Q: The target is a lipocalin-like domain-containing protein from Hymenobacter: MPRLFHPYLLTLLVSGSVLSGCEKESDSLTGLAGTWKLTNRECFCAPTPVPNETVTFTNSEFSFYKAGQLSANGAYIFTEGSTCGGSTLIPVARLTYATPNHSPTDVVVTVAGNTLVLDYGIACDAPRETYKRTNTK

The starting design is a 75-residue minibinder: GLSSSEIYEAVIREAEEEVAEAKAARPNETDEELRRRVSEAVREWRRRYPDSRFLNSPAFENFMVLFYQQYREEQ

Co-folded model of the target and the binder:
């Protein structure tokens, strides 16, 4: 009577890791940190298809990508600032670029679930961009 | 009364203290529970400083939610 040995040993070792990952799925829908894909840009510009752009936020840093190529990066803080060059201070994220000659950018940031809005000043004809959180594996 | 900058600094300092206390007292707080606590704090800050343009900005509540989330992660 032939008997097959232990085809299932590898399955047991993997089970623990998968269970830990699954437990955080519903609770990982959180704040700004993560990777976001551009889905809409409101601007005073020629109509174009939405370009392939993403942004990644860590707890302190940002990175913008165009077609998978890094296009701008730096650090951010939440502070009082303005988007339209006015003297009225509003809640913004201030982006400070790694490029030495690039002035900081103030942007109004809104996160609602899987939607991110970066408003550079739509009220004064600057872009407002909408992103969706990526579901990457 | 306090200046706009003094109001901003007071609100941020109070928020930092609340996050530190909540991290110890509420280690399993969900994002929905956090948003509700922030909403309550925002209402109290706006009652305390009714003429603050910063606090009355439409973006302020979401800003404070993001601030709380970032500060909690920095601990």
């Amino acid at each position: 009577m032939p008997r097959l040995f232990h085809p299932y040993l590898l399955t047991l070792l993997v089970s623990g890791s998968v269970l830990s990952g699954c437990e955080k799925e519903s609770d990982s829908l959180t704040g700004l940190a993560g990777t976001w894909k551009l889905t809409n840009r409101e601007c005073f510009c020629a109509p174009t298809p939405v370009p392939n752009e993403t942004v990644t936020f860590t707890n302190s840093e940002f990175s913008f990508y165009k077609a998978g190529q890094l296009s701008a990066n730096g650090a951010y803080i939440f502070t009082e600032g303005s988007t339209c060059g006015g003297s009225t201070l509003i809640p913004v994220a201030r982006l400070t670029y790694a490029t030495p000659n690039h002035s900081p950018t103030d942007v109004v940031v809104t996160v609602a679930g899987n939607t991110l809005v970066l408003d550079y000043g739509i009220a004064c004809d600057a872009p407002r961009e909408t992103y969706k959180r990526t579901n990457t594996k | 009364g306090l200046s706009s900058s003094e109001i901003y600094e007071a609100v941020i300092r109070e928020a930092e203290e609340e996050v530190a206390e909540a991290k110890a007292a509420r280690p399993n707080e969900t994002d929905e529970e956090l948003r509700r606590r922030v909403s309550e704090a925002v209402r109290e800050w706006r009652r305390r400083y009714p003429d603050s343009r910063f606090l009355n900005s439409p973006a302020f509540e979401n800003f404070m939610v993001l601030f709380y989330q970032q500060y909690r992660e920095e601990q």

Where do they meet?

A: On target strands carrying F78, T79, E80, I90, P91 and V108 to V111, and loops carrying T30, N59 and T88. The binder's third helix and preceding loop make most contacts. All structures and outcomes here are model predictions, untested by experiment.

Q: Each step mutates the reference, the best binder so far. N62 touches target T110 and hydrogen-bonds to V111's backbone, L66 rests on target F78, V109 and V111, and E73 meets target N59. Do N62S, L66V and E73K undermine predicted binding?

A: Yes, severely. No reliable pose emerges. Shorter side chains at 62 and 66 may fall short of the strands, though the charge reversal could also matter.

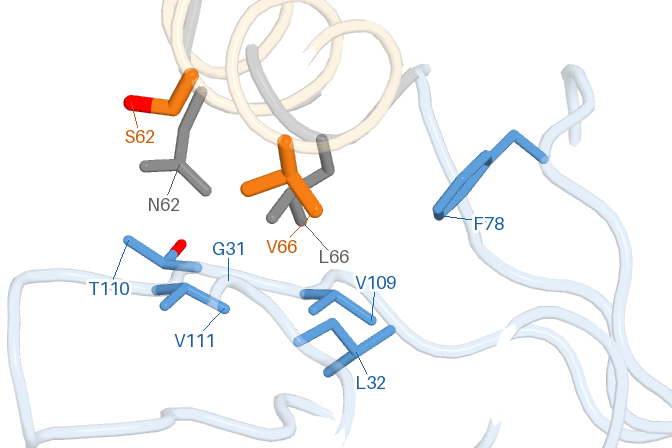
L66V and N62S near target F78, V109, T110 and V111, with old side chains gray, new ones orange and target residues blue. Dashes in these pictures mark polar contacts in a single prediction; the text counts only contacts that most of the models share.

Q: S57 touches target P91, and F63 covers target F78, T79 and P91. Do S57N, F63H and E73K bring stronger predicted binding?

A: No, it weakens greatly. N57 and H63 keep those partners, while K73 only grazes the target. Polar histidine may suit this hydrophobic patch poorly, but its effect isn't isolated.

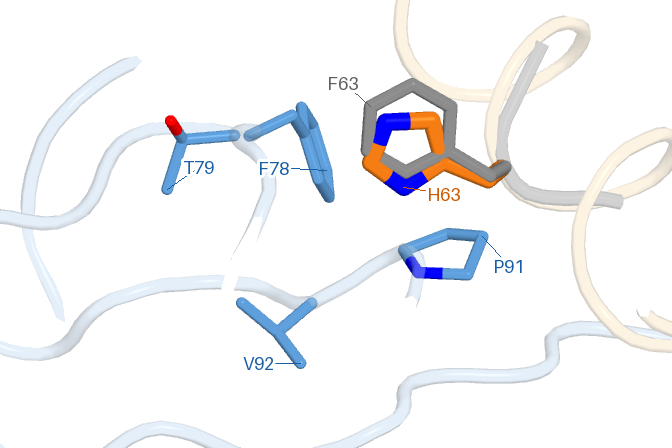
F63H beside target F78, T79, P91 and V92.

Q: Y8 lies on target T79 and E80, D31 touches target T30, and A59 brushes target P91 and V108. Do Y8L, D31Y and A59V push predicted affinity up or down?

A: Down. Y31 adds target G31 and V59 packs more closely, but L8 loses T79, and binder R53 leaves target T88. Those losses may outweigh the gains.

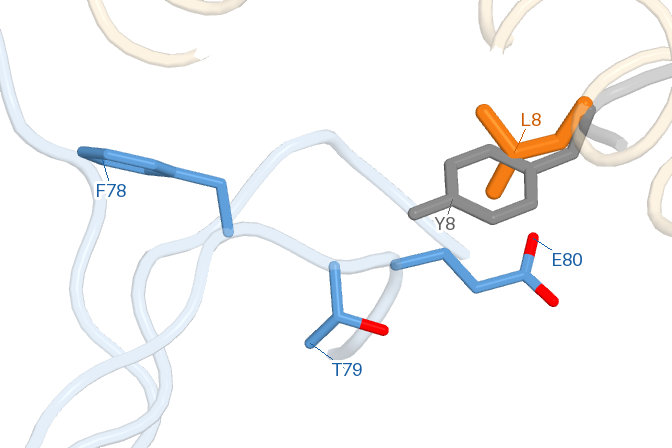
Y8L beside target F78, T79 and E80.

Q: E74 only skims target N59. Could E74A boost binding?

A: Yes, the prediction improves, making this the reference. A74 also skims N59, while binder R35 gains a hydrogen bond to target T30's backbone. Alanine favors helices and removes a charge, but the local contacts don't explain the gain.

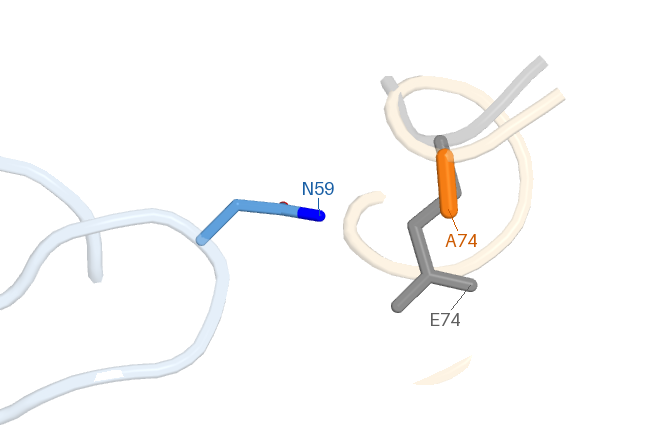
E74A near target N59.

Q: Q70 hydrogen-bonds to target N59 and rests on F78. Is predicted binding preserved, improved or reduced after Q70F, with F63Y on the hydrophobic patch and E73R beside N59?

A: Sharply reduced, with no dependable pose. Phenylalanine cannot supply glutamine's side-chain hydrogen bond, which is one possible cause among the three changes.

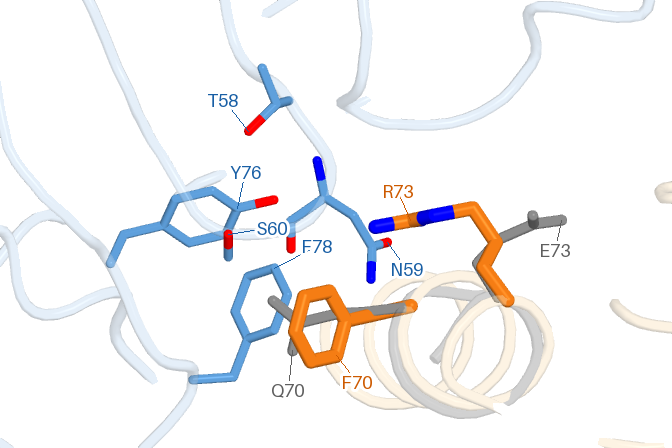
Q70F and E73R near target N59, S60, Y76 and F78, with the variant overlaid on the earlier pose.

Q: Y8 still meets target T79 and E80, S57 meets P91, and F63 meets F78, T79 and P91. Do Y8F, S57H and F63W undermine the reference's predicted binding?

A: No, they build on it, and all three join E74A in the new reference. F8 keeps its partners, H57 adds target I90, and W63 reaches target V92, hydrogen-bonding to its backbone. Binder F67 now packs against F78, and Q70 against N59. Tryptophan offers a broad ring plus an NH donor, a plausible advantage, though the credit cannot be divided.

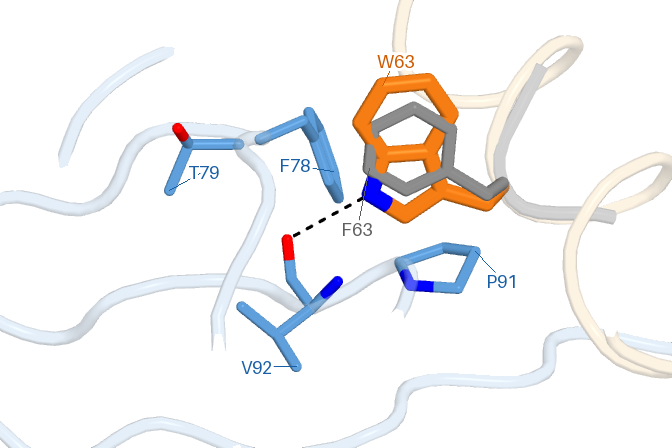
F63W beside target F78, T79, P91 and V92.

Q: D31 now hydrogen-bonds to target T30, H57 sits on target I90 and P91, and N62 bonds to target V111. Do D31L, H57Y and N62Y strengthen predicted binding?

A: No, it falls steeply and the binder shifts. Y57 reaches target V108, but the hydrogen bonds from 31 and 62 disappear. Extra bulk seemingly fails to replace them.

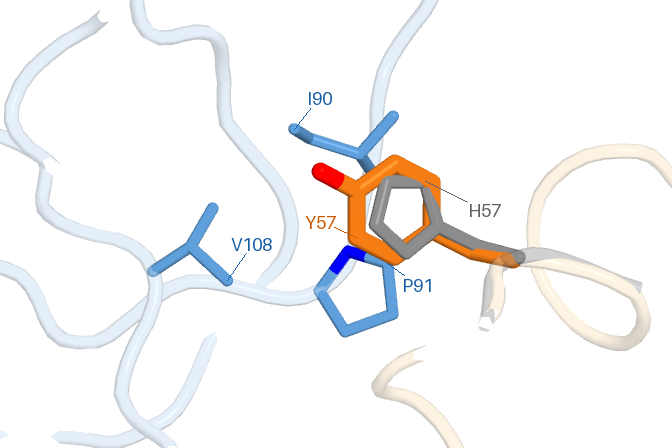
H57Y near target I90, P91 and V108, with the old binder overlaid on the new pose.

Q: F54 rests on target E80, I90 and P91, F8 on T79 and E80, and D31 on T30. Which way do F8R, D31Q and F54L move predicted affinity?

A: Far down, with a shifted pose. R8 forms a salt bridge with E80 but loses T79, L54 loses E80, and Q31 lacks the T30 hydrogen bond. An exposed charge pair may be poor compensation for two aromatic rings.

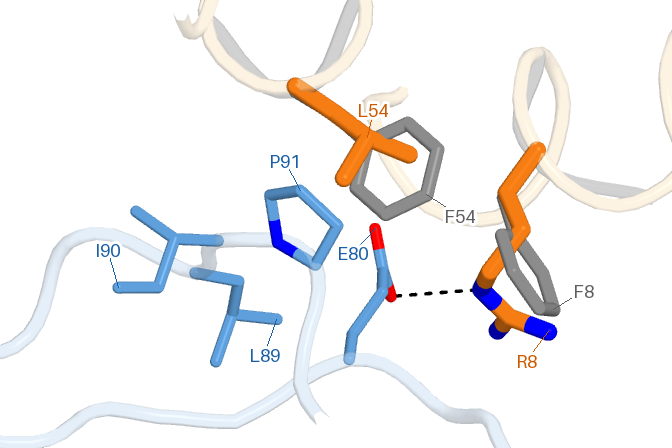
F54L and F8R near target E80, I90 and P91, with the old binder overlaid on the new pose.

Q: Both those phenylalanines touch target E80, and E73 touches target N59. Could F8E, F54D and E73L boost binding?

A: No, it likely drops heavily, and the pose becomes uncertain. Carboxylates replacing the rings would probably sacrifice packing and repel E80.

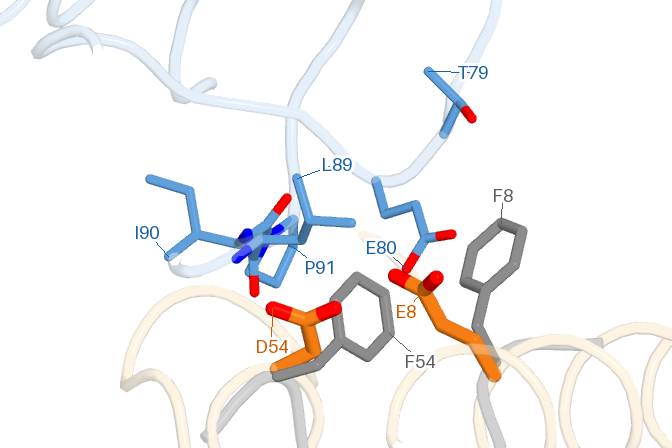
F54D and F8E near target T79, E80, I90 and P91, with the variant overlaid on the earlier pose.

Q: R35 bonds to target T30's backbone, while F54 and H57 share target I90 and P91. How does predicted binding fare after R35Y, F54A and H57D?

A: It is greatly reduced, and the pose moves. Y35 finds no lasting contact, A54 merely brushes the target, D57 loses I90, and binder D31's hydrogen bond goes. Loosening two regions together probably explains it.

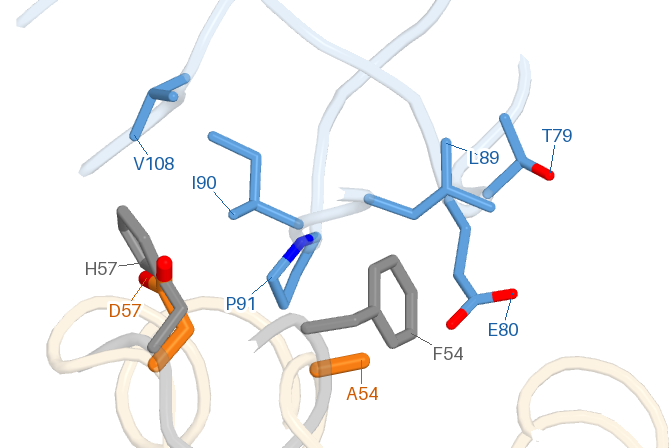
F54A and H57D near target E80, L89, I90 and P91.

Q: F8 covers target T79 and E80, D31 bonds to T30, and L66 meets F78, V109 and V111. Do F8H, D31L and L66I undermine predicted binding?

A: Yes, badly; no convincing pose is found. Isoleucine, like the earlier valine, branches near the backbone and may fit poorly at 66, though neither appears alone.

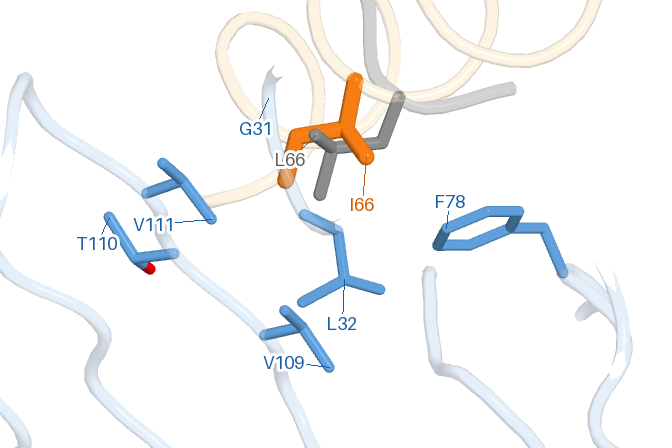
L66I beside target L32, F78, V109 and V111.

Q: R53 leans on target T88, F54 on E80, I90 and P91, and E73 on N59. Do R53I, F54G and E73F yield stronger predicted binding?

A: No, much weaker. I53 keeps T88, but G54 scarcely reaches the target and F73 has no stable partner. Binder F8 trades T79 for P91, and L66 loses V109. Removing the ring at 54 may unsettle the surrounding packing.

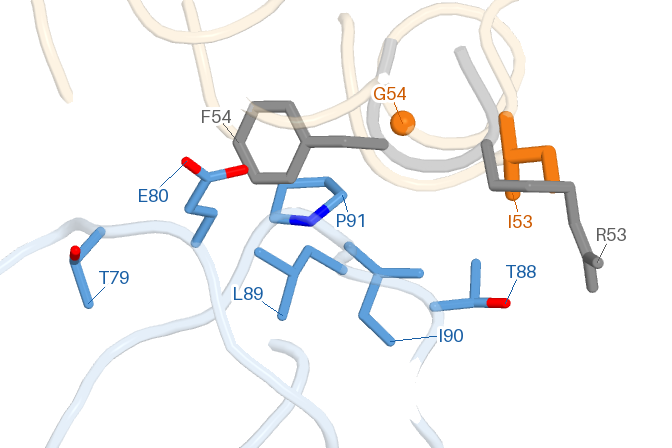
F54G and R53I near target E80, T88, I90 and P91.

Q: F8 lies against target T79 and E80. Does F8Y alone raise or lower predicted affinity?

A: Neither, it seems, so F8 stays. Tyrosine keeps both contacts, suggesting the hydroxyl matters little and that the earlier gain came mainly from S57H, F63W or both.

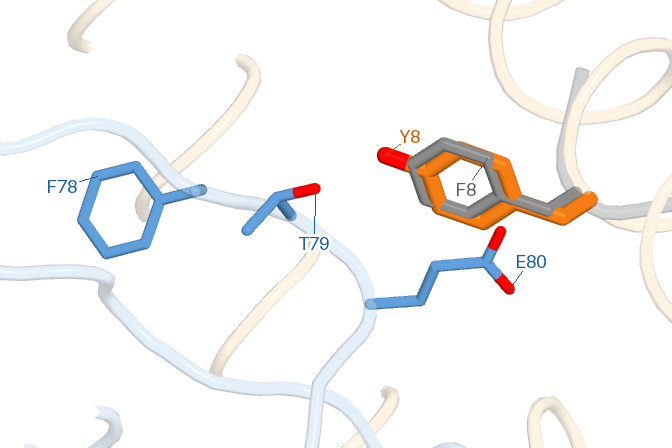
F8Y beside target F78, T79 and E80.

Q: S5 hydrogen-bonds to target E80. Could S5Y boost binding?

A: No, it likely stays level, and the reference stands. Y5 only grazes E80, so this peripheral hydrogen bond appears dispensable.

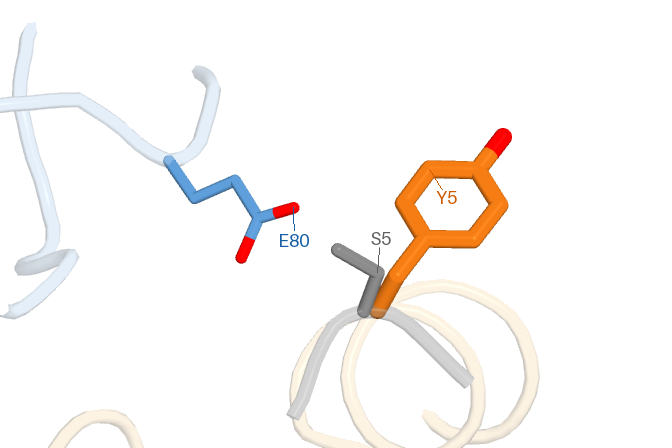
S5Y near target E80.

Q: L66 nestles against target F78, V109 and V111. Is predicted binding preserved, improved or reduced by L66D?

A: Drastically reduced, without a credible pose. This single mutation implicates 66 directly: burying a carboxylate among hydrophobic residues is probably costly.

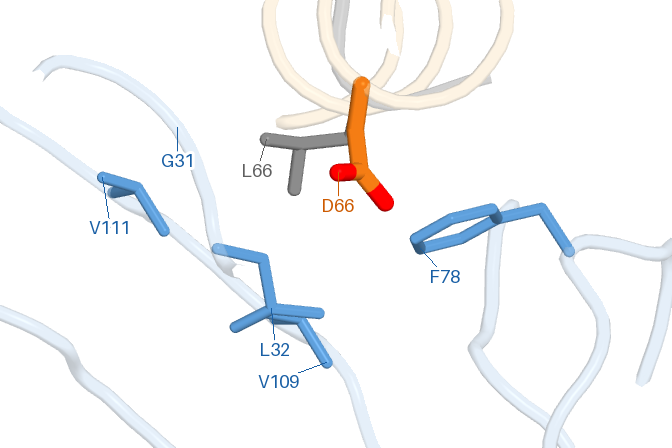
L66D near target F78, V109 and V111, with the variant overlaid on the earlier pose.

Q: Back at S5 and its hydrogen bond to target E80, does S5D undermine predicted binding?

A: No, it keeps pace, though S5 is retained. D5 sits near the like-charged E80, perhaps tolerated because water screens this edge.

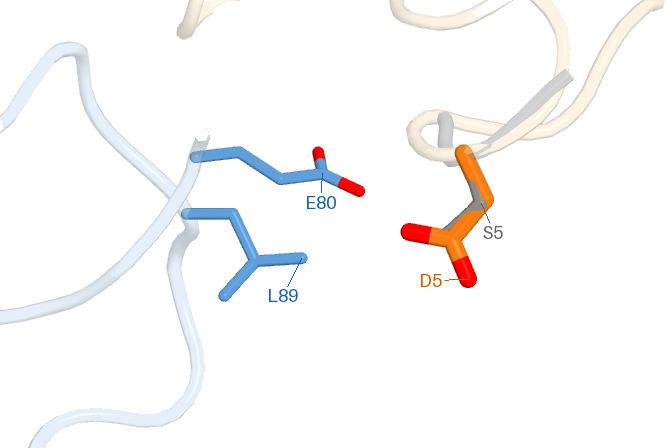
S5D near target E80 and L89.

Q: Which design is best overall?

A: The one carrying Y8F, S57H, F63W and E74A, predicted to bind far better than the start, with a confidently modelled interface: GLSSSEIFEAVIREAEEEVAEAKAARPNETDEELRRRVSEAVREWRRRYPDSRFLNHPAFENWMVLFYQQYREAQ

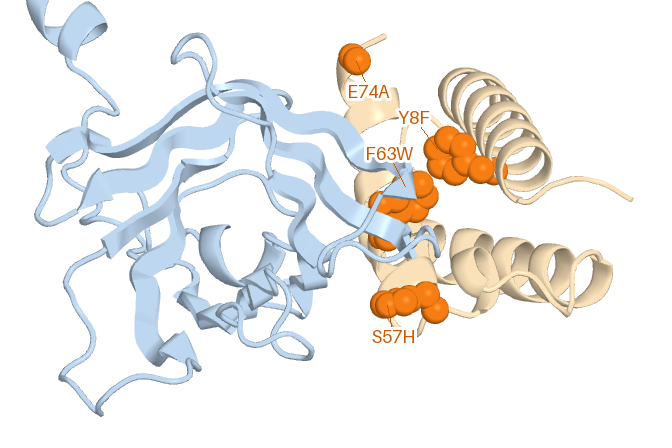
The final complex, with the target pale blue, the binder pale orange and side chains differing from the start as orange spheres.

Q: What does this target want from a binder?

A: The predictions favor hydrophobic coverage of its strands: leucine at binder position 66 against target F78, V109 and V111, tryptophan at 63 reaching V92, and phenylalanine at 54 with histidine at 57 over I90 and P91. Position 8 accepts phenylalanine or tyrosine.

Around that core, they favor keeping the polar contacts of binder D31 and R35 with target T30, N62 with V111, and Q70 and E73 with N59. Alanine is preferred to glutamate at 74, while 5 is tolerant.

They argue against aspartate at 66 and, less certainly because those mutations come in groups, against shrinking 54, putting charges at 8 or 54, or trading the polar contacts for bulk.